# A nanobody interface on a Methylobacterium LprI-domain protein

The target was a Methylobacterium protein containing a lysozyme inhibitor LprI N-terminal domain, and the sequence used may cover just one domain. The binder was a 120-residue nanobody.

Target sequence: MKGAYPFALAGVAWIAIGTWAEARRASLQEDNPALRAGIEADLASRYCPGLRIDPERFRSFGQAHGLSHEDFFMKRRSAGLKQSIAATTQRLRQTPGSACDRLWADYGTAGHAAQLLKRM

Starting nanobody: QVQLQESGGGLVQAGGSLRLSCAASGSTFGTIFEGWYRQAPGKQRELLASIFADVYTDYADSVKDRFTISRDNAKNTVYLQINSLKPEDTAVYYCNSDVFTASGDIDEYWGQGTQVTVSS

Computed backbone of the complex, before any changes:
């Protein structure tokens, strides 16, 4: 079975290249938690008084998750991501106070999902 | 529905500056992208600048040293500062936004445009 490891390592290198590209494509085609986080933080910065994007943390977050400005500018989104963002916009429309509190809890300085927002 | 209105265009001498504004009104929840385009007579519409999350900005090579996109969330307004204007910058300037709908679709909105005319 050790011969399978060198062959698997060559296959792993090919699989790793393929799975990295596949993972990136999947992150753009399905509900991507990191991409959702960036979009939701941006929505908070637009519609929640006193909340702003922290630019350095936002850039660091994007780098850590392999996301670029092109990923955020893409107009095509997965159905799951679209539904998640639609749910967030609906909460911002219907119950803005609690929606903004939740976004701060998720993405504020002690955010459970990420630390993308700051108070101004 | 979302309505976009550009303003700030006009006649200016070469080397001059203008600040274009795009004010959004109506049901603006879910807006995630803003961009500026221009179209000169007989030419195709050209993407000049785009902004996401006050962090990611992108510019066409032809304008990247002279144009600056920014946004003011309190006023629901996106700006394009256009400096060192040249006669070839003469065009109608349009703002554009993508908006997540409650159903999870993305709708695209355009302003009516503002004329910029640069005299030599």
């Amino acid at each position: 079975m050790k011969g399978a490891y060198p062959f698997a390592l060559a296959g792993v290198a090919w699989i790793a290249i393929g799975t990295w590209a596949e993972a990136r494509r999947a992150s753009l085609q399905e509900d991507n938690p990191a991409l959702r986080a960036g979009i939701e933080a941006d929505l908070a910065s637009r519609y929640c008084p006193g909340l702003r994007i922290d630019p350095e943390r936002f850039r660091s977050f994007g780098q850590a998750h392999g996301l670029s400005h092109e990923d955020f500018f893409m107009k095509r989104r997965s159905a799951g991501l679209k539904q998640s963002i639609a749910a967030t916009t609906q909460r911002l429309r219907q119950t803005p106070g609690s929606a903004c509190d939740r976004l701060w809890a998720d993405y504020g300085t002690a955010g459970h999902a990420a630390q993308l927002l700051k108070r101004m | 529905q979302v309505q976009l209105q550009e303003s700030g265009g006009g006649l200016v001498q070469a080397g001059g500056s203008l600040r274009l504004s795009c004010a959004a009104s109506g049901s603006t929840f879910g807006t995630i992208f803003e961009g500026w385009y221009r179209q000169a007579p007989g030419k195709q519409r050209e993407l000049l600048a785009s902004i996401f999350a006050d962090v990611y900005t992108d510019y066409a090579d032809s304008v990247k040293d002279r144009f600056t996109i920014s946004r003011d969330n309190a006023k629901n307004t996106v700006y394009l500062q256009i400096n060192s204007l040249k006669p070839e910058d003469t065009a109608v300037y349009y703002c554009n936004s993508d908006v997540f709908t409650a159903s999870g679709d993305i709708d695209e909105y355009w302003g009516q445009g503002t004329q910029v005319t640069v005299s030599s």

The starting site was largely helical, mixing hydrophobic target residues such as I39, F58, F73 and I85 with charged ones such as D42, R46 and K82. Numbering runs sequentially along each chain, without an antibody scheme.

All structures and binding effects here were inferred by computation, not measured. Each mutant was built on the best design so far, called the parent sequence, and substitutions always refer to the binder.

## Aromatic contacts across the three loops

The first mutant combined F29S and F52V. In CDR1, F29 had rested against target Y47, L92 and R93, while F52 in CDR2 had touched target I39, D42, F58, F72 and F73. Under these substitutions, predicted affinity went down sharply. No reliable bound structure emerged, plausibly because two small side chains could not fill the space the rings had occupied.

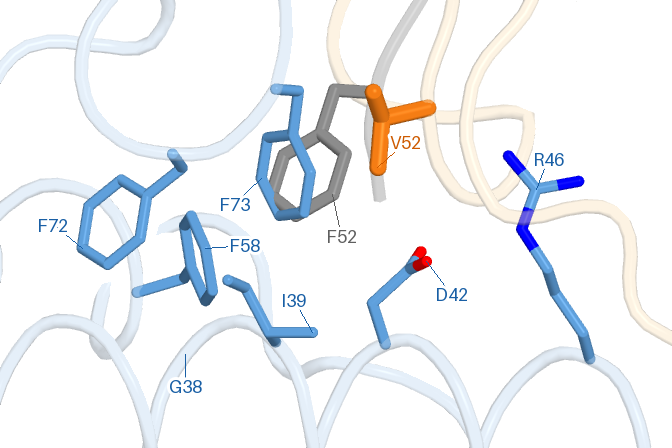
F52V is shown with the old side chain in gray, the new one in orange and target residues, including I39, F58 and F73, in blue. Dashes in these pictures mark polar contacts in a single prediction; a bond that most other predictions lack is treated as absent in the text.

Next came I51F, V55A and F100L. Binder I51 had grazed target F73, V55 had met target P55, F58 and R59, and F100 in CDR3 had leaned on target K82 and I85. With these changes, the binder was predicted to hold the target less firmly. Its F51 brushed target R46, A55 kept only target P55, and L100 met target A86 and formed a backbone hydrogen bond to target R93. Thinner packing at position 55 may have contributed.

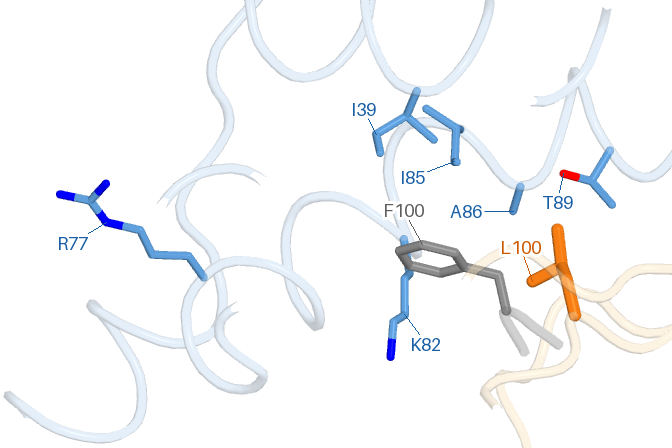
F100L is shown with target K82, I85 and A86.

F33S and Y56F changed a CDR1 ring that had touched target F72 and F73, and a CDR2 ring lying against target F58, H69 and F72. The takeaway was that modelled binding deteriorated. Binder F56 kept those partners and added target S68, whereas S33 retained only target F73. That made the lost ring at 33 the likelier cause.

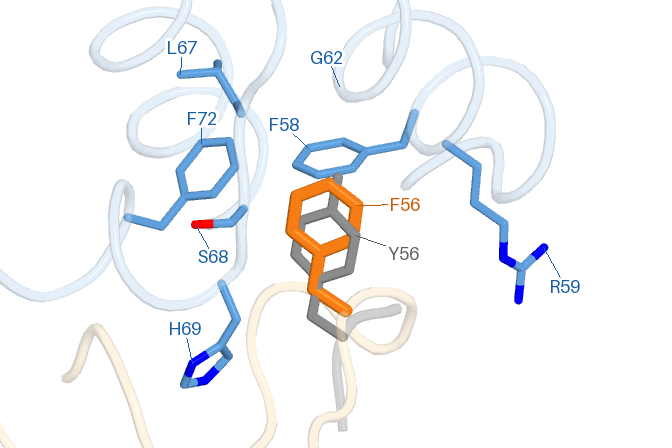
Y56F is shown with target F58, S68, H69 and F72.

F29L, Y56R and I106T altered all three loops. Binder F29 had sat by target Y47, Y56 by target F58, and I106 against target R77 and K82. Versus the parent sequence, predicted binding was far weaker. The complex could not be modelled with confidence, so reduced hydrophobic packing and the new charge were only candidate explanations.

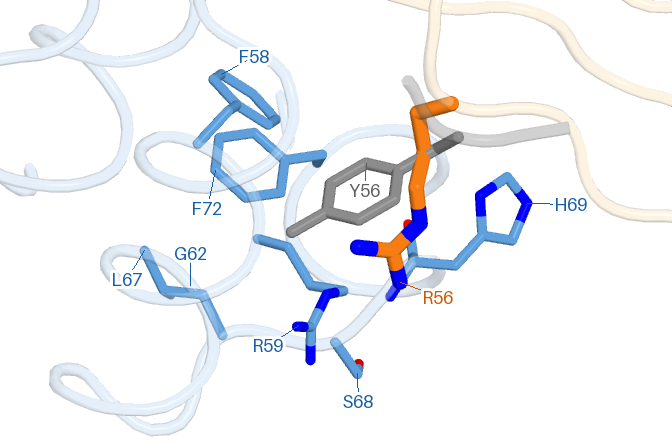
Y56R is shown with target F58, R59 and H69.

## Position 33, CDR2 and the CDR3 tip

Another mutant carried F33L, A53Y and D54E. Binder F33 had contacted target F72 and F73, A53 had nestled against target D42 and F58, and D54 had lacked a steady partner. Under this set, computed affinity fell steeply. No convincing arrangement was found, and a tyrosine may have been too large for the alanine's space.

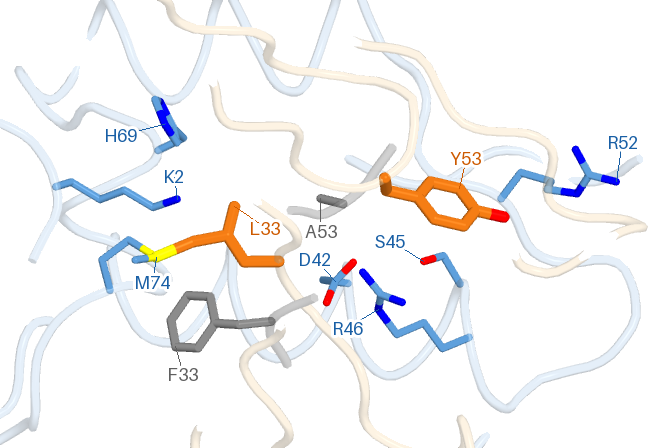
A53Y and F33L are shown with target D42, R46, H69 and M74.

G30Q, F33M, S50Y and D58N came together. Binder G30 had skimmed target L43, Y47 and T89, F33 and S50 had shared target F73, and D58 had touched target H69. With these four, the modelled binder held on less firmly. Its Q30 reached target Y47 and Y50 met target H69 and F73, but M33 lost target F72 and N58 only grazed target H69. The backbone hydrogen bond from binder T28 to target Y47 also disappeared, so the losses apparently outweighed the added packing.

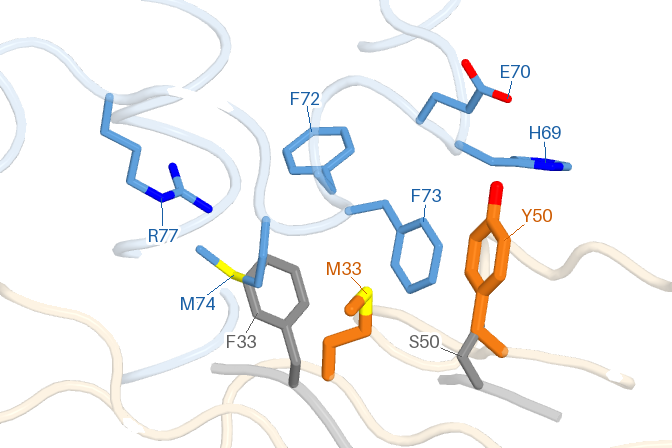
F33M and S50Y are shown with target H69, F72 and F73.

S50G, T101N and G104F followed. Binder S50 had rested on target F73, while in CDR3, T101 had brushed target A86 and G104 had skimmed target K82, Q83 and A86. The upshot was that predicted binding deteriorated. The new F104 lay against target A86, but G50 scarcely reached target F73 and N101 had no steady contact. A peripheral ring may not have repaid those losses.

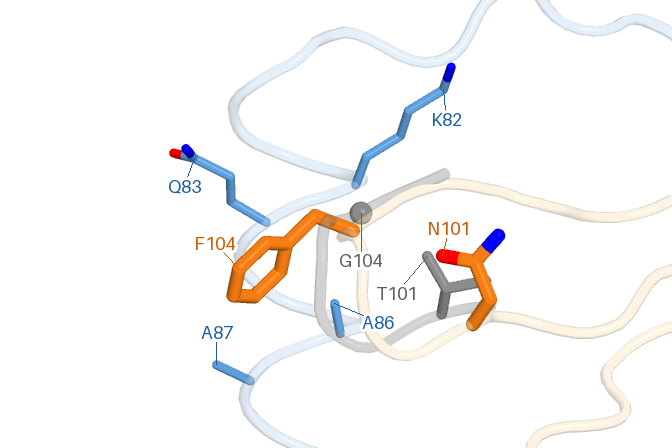
G104F and T101N are shown with target K82, Q83 and A86.

F33Y and A53H changed the binder's contacts with target F72 and F73 and with target D42 and F58, respectively. Against the parent, still the starting sequence, computed binding was much weaker. There was no dependable structure to inspect. As with A53Y, crowding at 53 was plausible, although both mutants also changed F33.

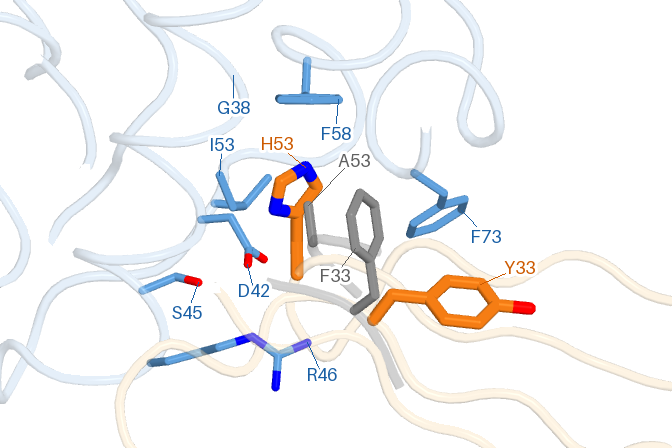
A53H and F33Y are shown with target D42, F58 and F73.

## Position 56 and the flanks of CDR3

Y56F was then paired with I106L. Binder Y56 had touched target F58, H69 and F72, and I106 had touched target R77 and K82. Under this pair, predicted affinity went up, and the mutant became the parent sequence.

Binder F56 kept the same partners, while L106 moved to target K75. Binder T31, F33 and F100 picked up target I39, H69 and M74, respectively. Backbone hydrogen bonds from binder T28 and T31 were lost, as was the salt bridge from binder E34 to target R46. Better packing may have outweighed these polar contacts, but neither substitution could be credited alone.

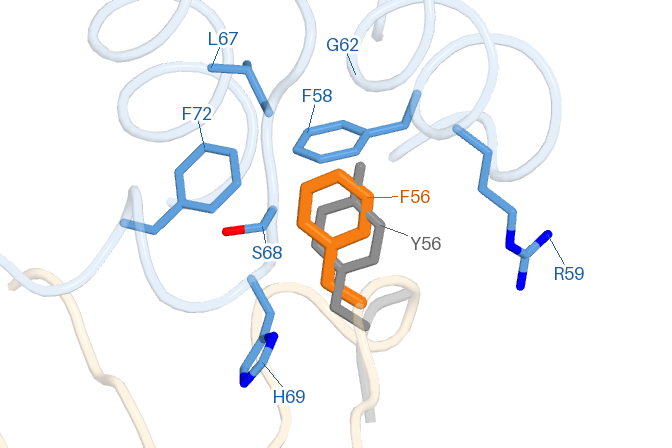
Y56F is shown with target F58, H69 and F72.

On that background came F33P, E34T and F100V. Binder F33 had met target H69 and F73, E34 had grazed target R46, and F100 had covered target M74, K82, I85 and A86. With these substitutions, the binder was expected to hold the target far less firmly. It shifted position, leaving P33 and T34 without steady contacts and V100 on target I85 alone. Proline, lacking both an aromatic ring and a backbone NH, may have suited position 33 poorly.

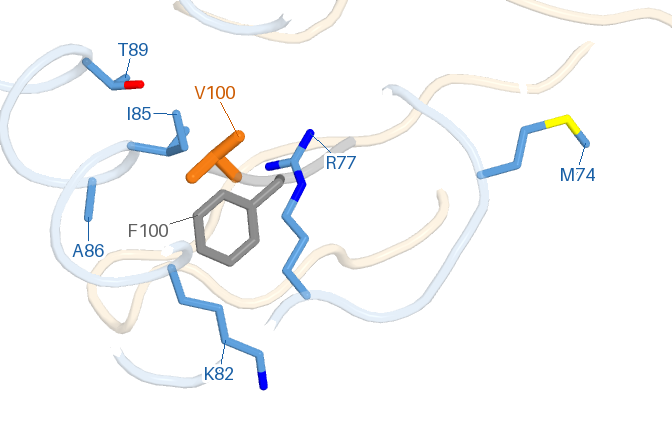
F100V is shown with target M74, K82, I85 and A86.

The next mutant combined G30N, D98W and T101V. Binder G30 had made a backbone hydrogen bond to target Y47, D98 had rested on target F73, and T101 had brushed target A86 and T89. The takeaway was a large drop in modelled binding. Binder N30 lost that bond, W98 found no partner beyond target F73, and V101 had no steady contact. CDR1 gained backbone bonds elsewhere but lost packing against target I39, R46 and H69, suggesting an unfavorable rearrangement.

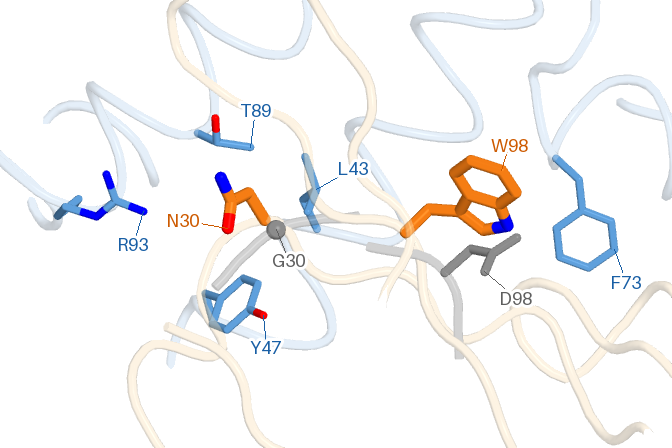
G30N and D98W are shown with target Y47, F73 and T89.

T28I, E34T, F56Y and F100V were tried together. Binder T28 and E34 had only grazed target Y47 and R46, respectively. Binder F56 had lain on target F58, H69 and F72, and F100 on the patch around target I85. Versus the parent sequence, predicted binding was stronger, and all four were carried forward.

The binder settled into a different position. Its restored Y56 touched target F58, R59, G62, Q63 and L67, hydrogen bonding to the backbones of G62 and Q63 as a phenylalanine side chain could not. Binder V100 met target I85 and T89, while I28 and T34 had no steady partners. Binder F29 gained target L43, and I32 gained target I39. Since E34T and F100V had also appeared in a much poorer mutant, the benefit probably depended on the combination.

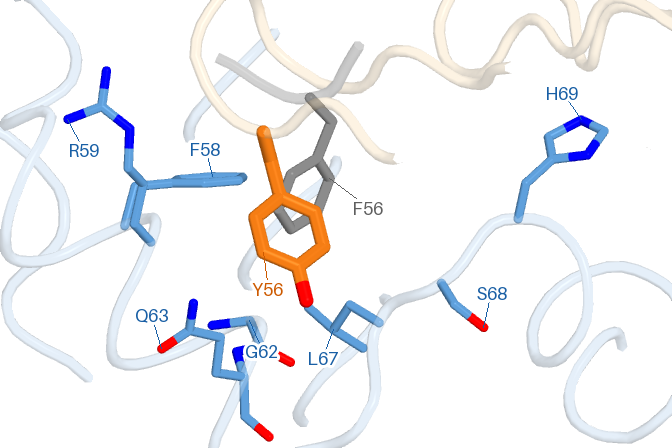
F56Y is shown with target F58, G62, Q63 and L67.

## CDR1 and CDR2 against the helices

T31I and F33P came next. Binder T31 had made a backbone hydrogen bond to target R46, and F33 had touched target F72. Under these two, computed affinity went down. Binder I31 kept the bond and P33 contacted target F72 and F73, while Y56 lost its packing against target Q63. The contacts explained little, though proline may have strained the loop.

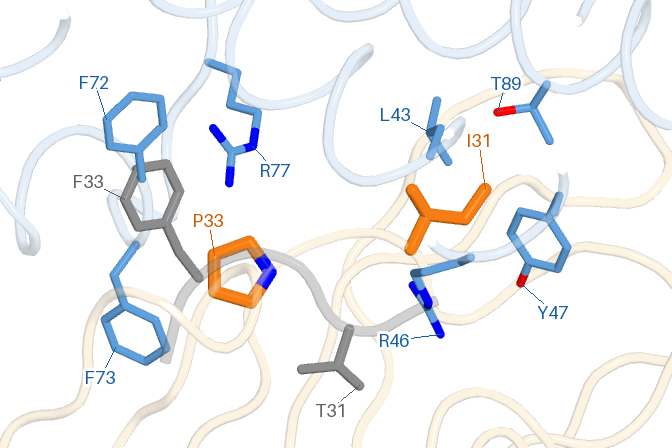
F33P and T31I are shown with target R46, F72 and F73.

F29N, I32W, F33Q and Y56Q formed the following mutant. Binder F29 had sat among target L43, Y47, T89, L92 and R93, I32 on target I39 and L43, F33 on target F72, and Y56 along the helix around target G62. With these changes, the predicted hold was far weaker. No trustworthy complex emerged, plausibly because three aromatic rings had become polar amides while position 32 grew much bulkier.

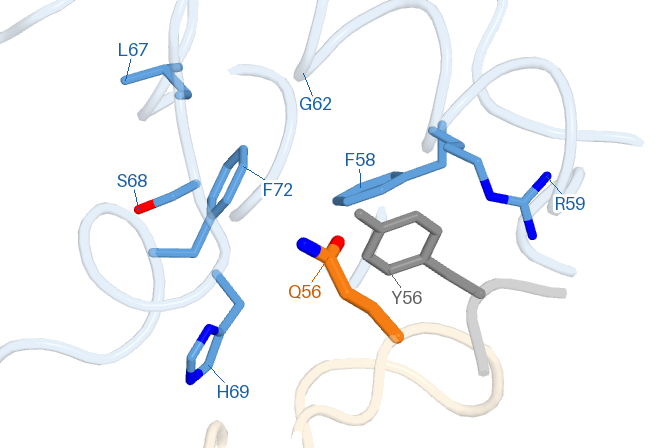
Y56Q is shown with target F58, R59, G62 and L67.

F52W was paired with N96I. Binder F52 had contacted target L35, G38, I39, F58 and L67, and N96 had just reached target F73. Here, modelled binding held about steady, and the parent sequence was kept. Binder W52 added target F72 and I96 settled against target F73, but V55 lost target I53 and Y56 lost its hydrogen bonds to the target backbone. The gains and losses appeared to cancel.

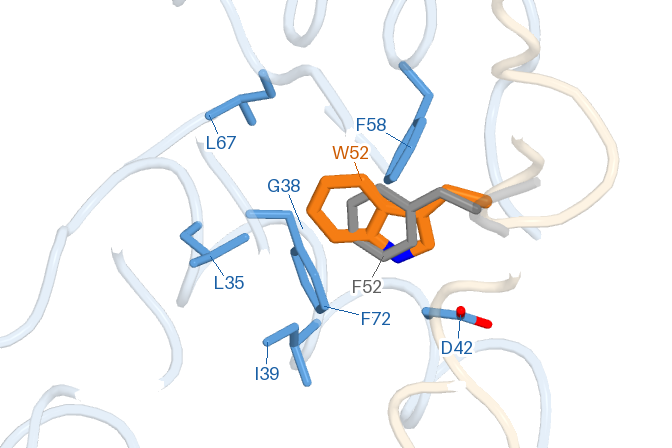
F52W is shown with target L35, I39, F58, L67 and F72.

## CDR3 charges and the CDR1 backbone

G30Y, L106E and E108Q were introduced together. Binder G30 had skimmed target R46 and Y47, L106 had rested on target L81 and I85, and E108 had grazed target R77. Compared with the parent sequence, predicted binding was far weaker.

Binder Y30 met target I39, D42, L43 and R46 and hydrogen bonded to D42. However, binder F29 lost target L43 and L92, and T31 lost its backbone bond. Binder E106 traded its hydrophobic partners for target K82, and Q108 had no steady contact. The tyrosine may have displaced its neighbors, while glutamate likely suited the leucine's patch poorly.

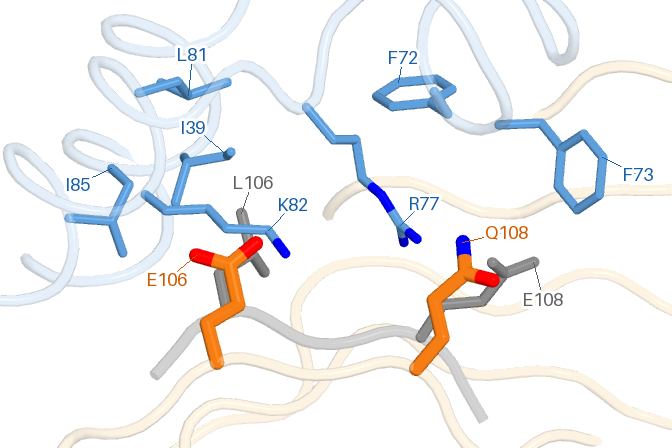
L106E and E108Q are shown with target R77, L81, K82 and I85.

Another mutant carried T31I, D98E and A102G. Binder T31 and A102 had made backbone hydrogen bonds to target R46 and R93, respectively, and D98 had formed a salt bridge with target R77. Under this set, predicted affinity went up, and all three were kept.

Both backbone bonds survived. Binder E98 retained the salt bridge while also touching target F73, and F33 gained target S68. Glutamate's extra methylene may have let it pack and pair its charge at once, although its contribution was not isolated.

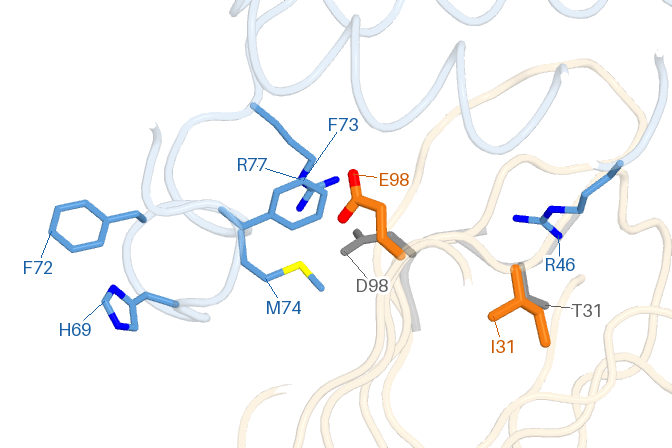
D98E and T31I are shown with target R46, F73 and R77.

## The whole interface

That mutant was the best overall and was predicted to bind far better than the start, with a confidently modelled interface. It carried T28I, T31I, E34T, D98E, F100V, A102G and I106L.

Final nanobody: QVQLQESGGGLVQAGGSLRLSCAASGSIFGIIFTGWYRQAPGKQRELLASIFADVYTDYADSVKDRFTISRDNAKNTVYLQINSLKPEDTAVYYCNSEVVTGSGDLDEYWGQGTQVTVSS

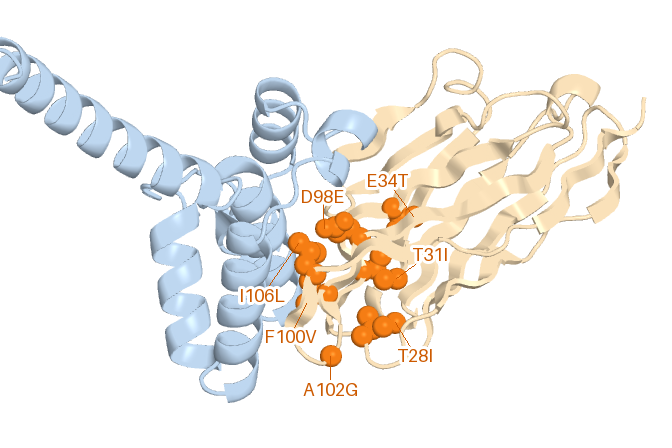
The final complex is shown with the target in pale blue, the binder in pale orange and side chains that differ from the start as orange spheres.

The predictions favored a hydrophobic, largely aromatic core in CDR1 and CDR2. Binder F29 lay against target L43, Y47 and L92, I32 against target I39 and L43, and F33 against target S68 and F73. Binder F52, A53, V55 and Y56 surrounded target F58. Tryptophan appeared tolerable at 52, as did phenylalanine at 56, where tyrosine could also bond to the target backbone.

In CDR3, the favored design placed aliphatic V100 and L106 beside target I85, with acidic E98 and D107 pairing with target R77 and K82. Binder framework residue R71 paired with target D42, and binder positions 31 and 102 bonded through their backbones.

Because substitutions always came in groups, the cautions remained inferences. The predictions favored keeping phenylalanine at binder positions 29 and 33, and avoiding bulk at 30 and 53, nonaromatic residues at 52 and 56, and polar or charged ones at 106.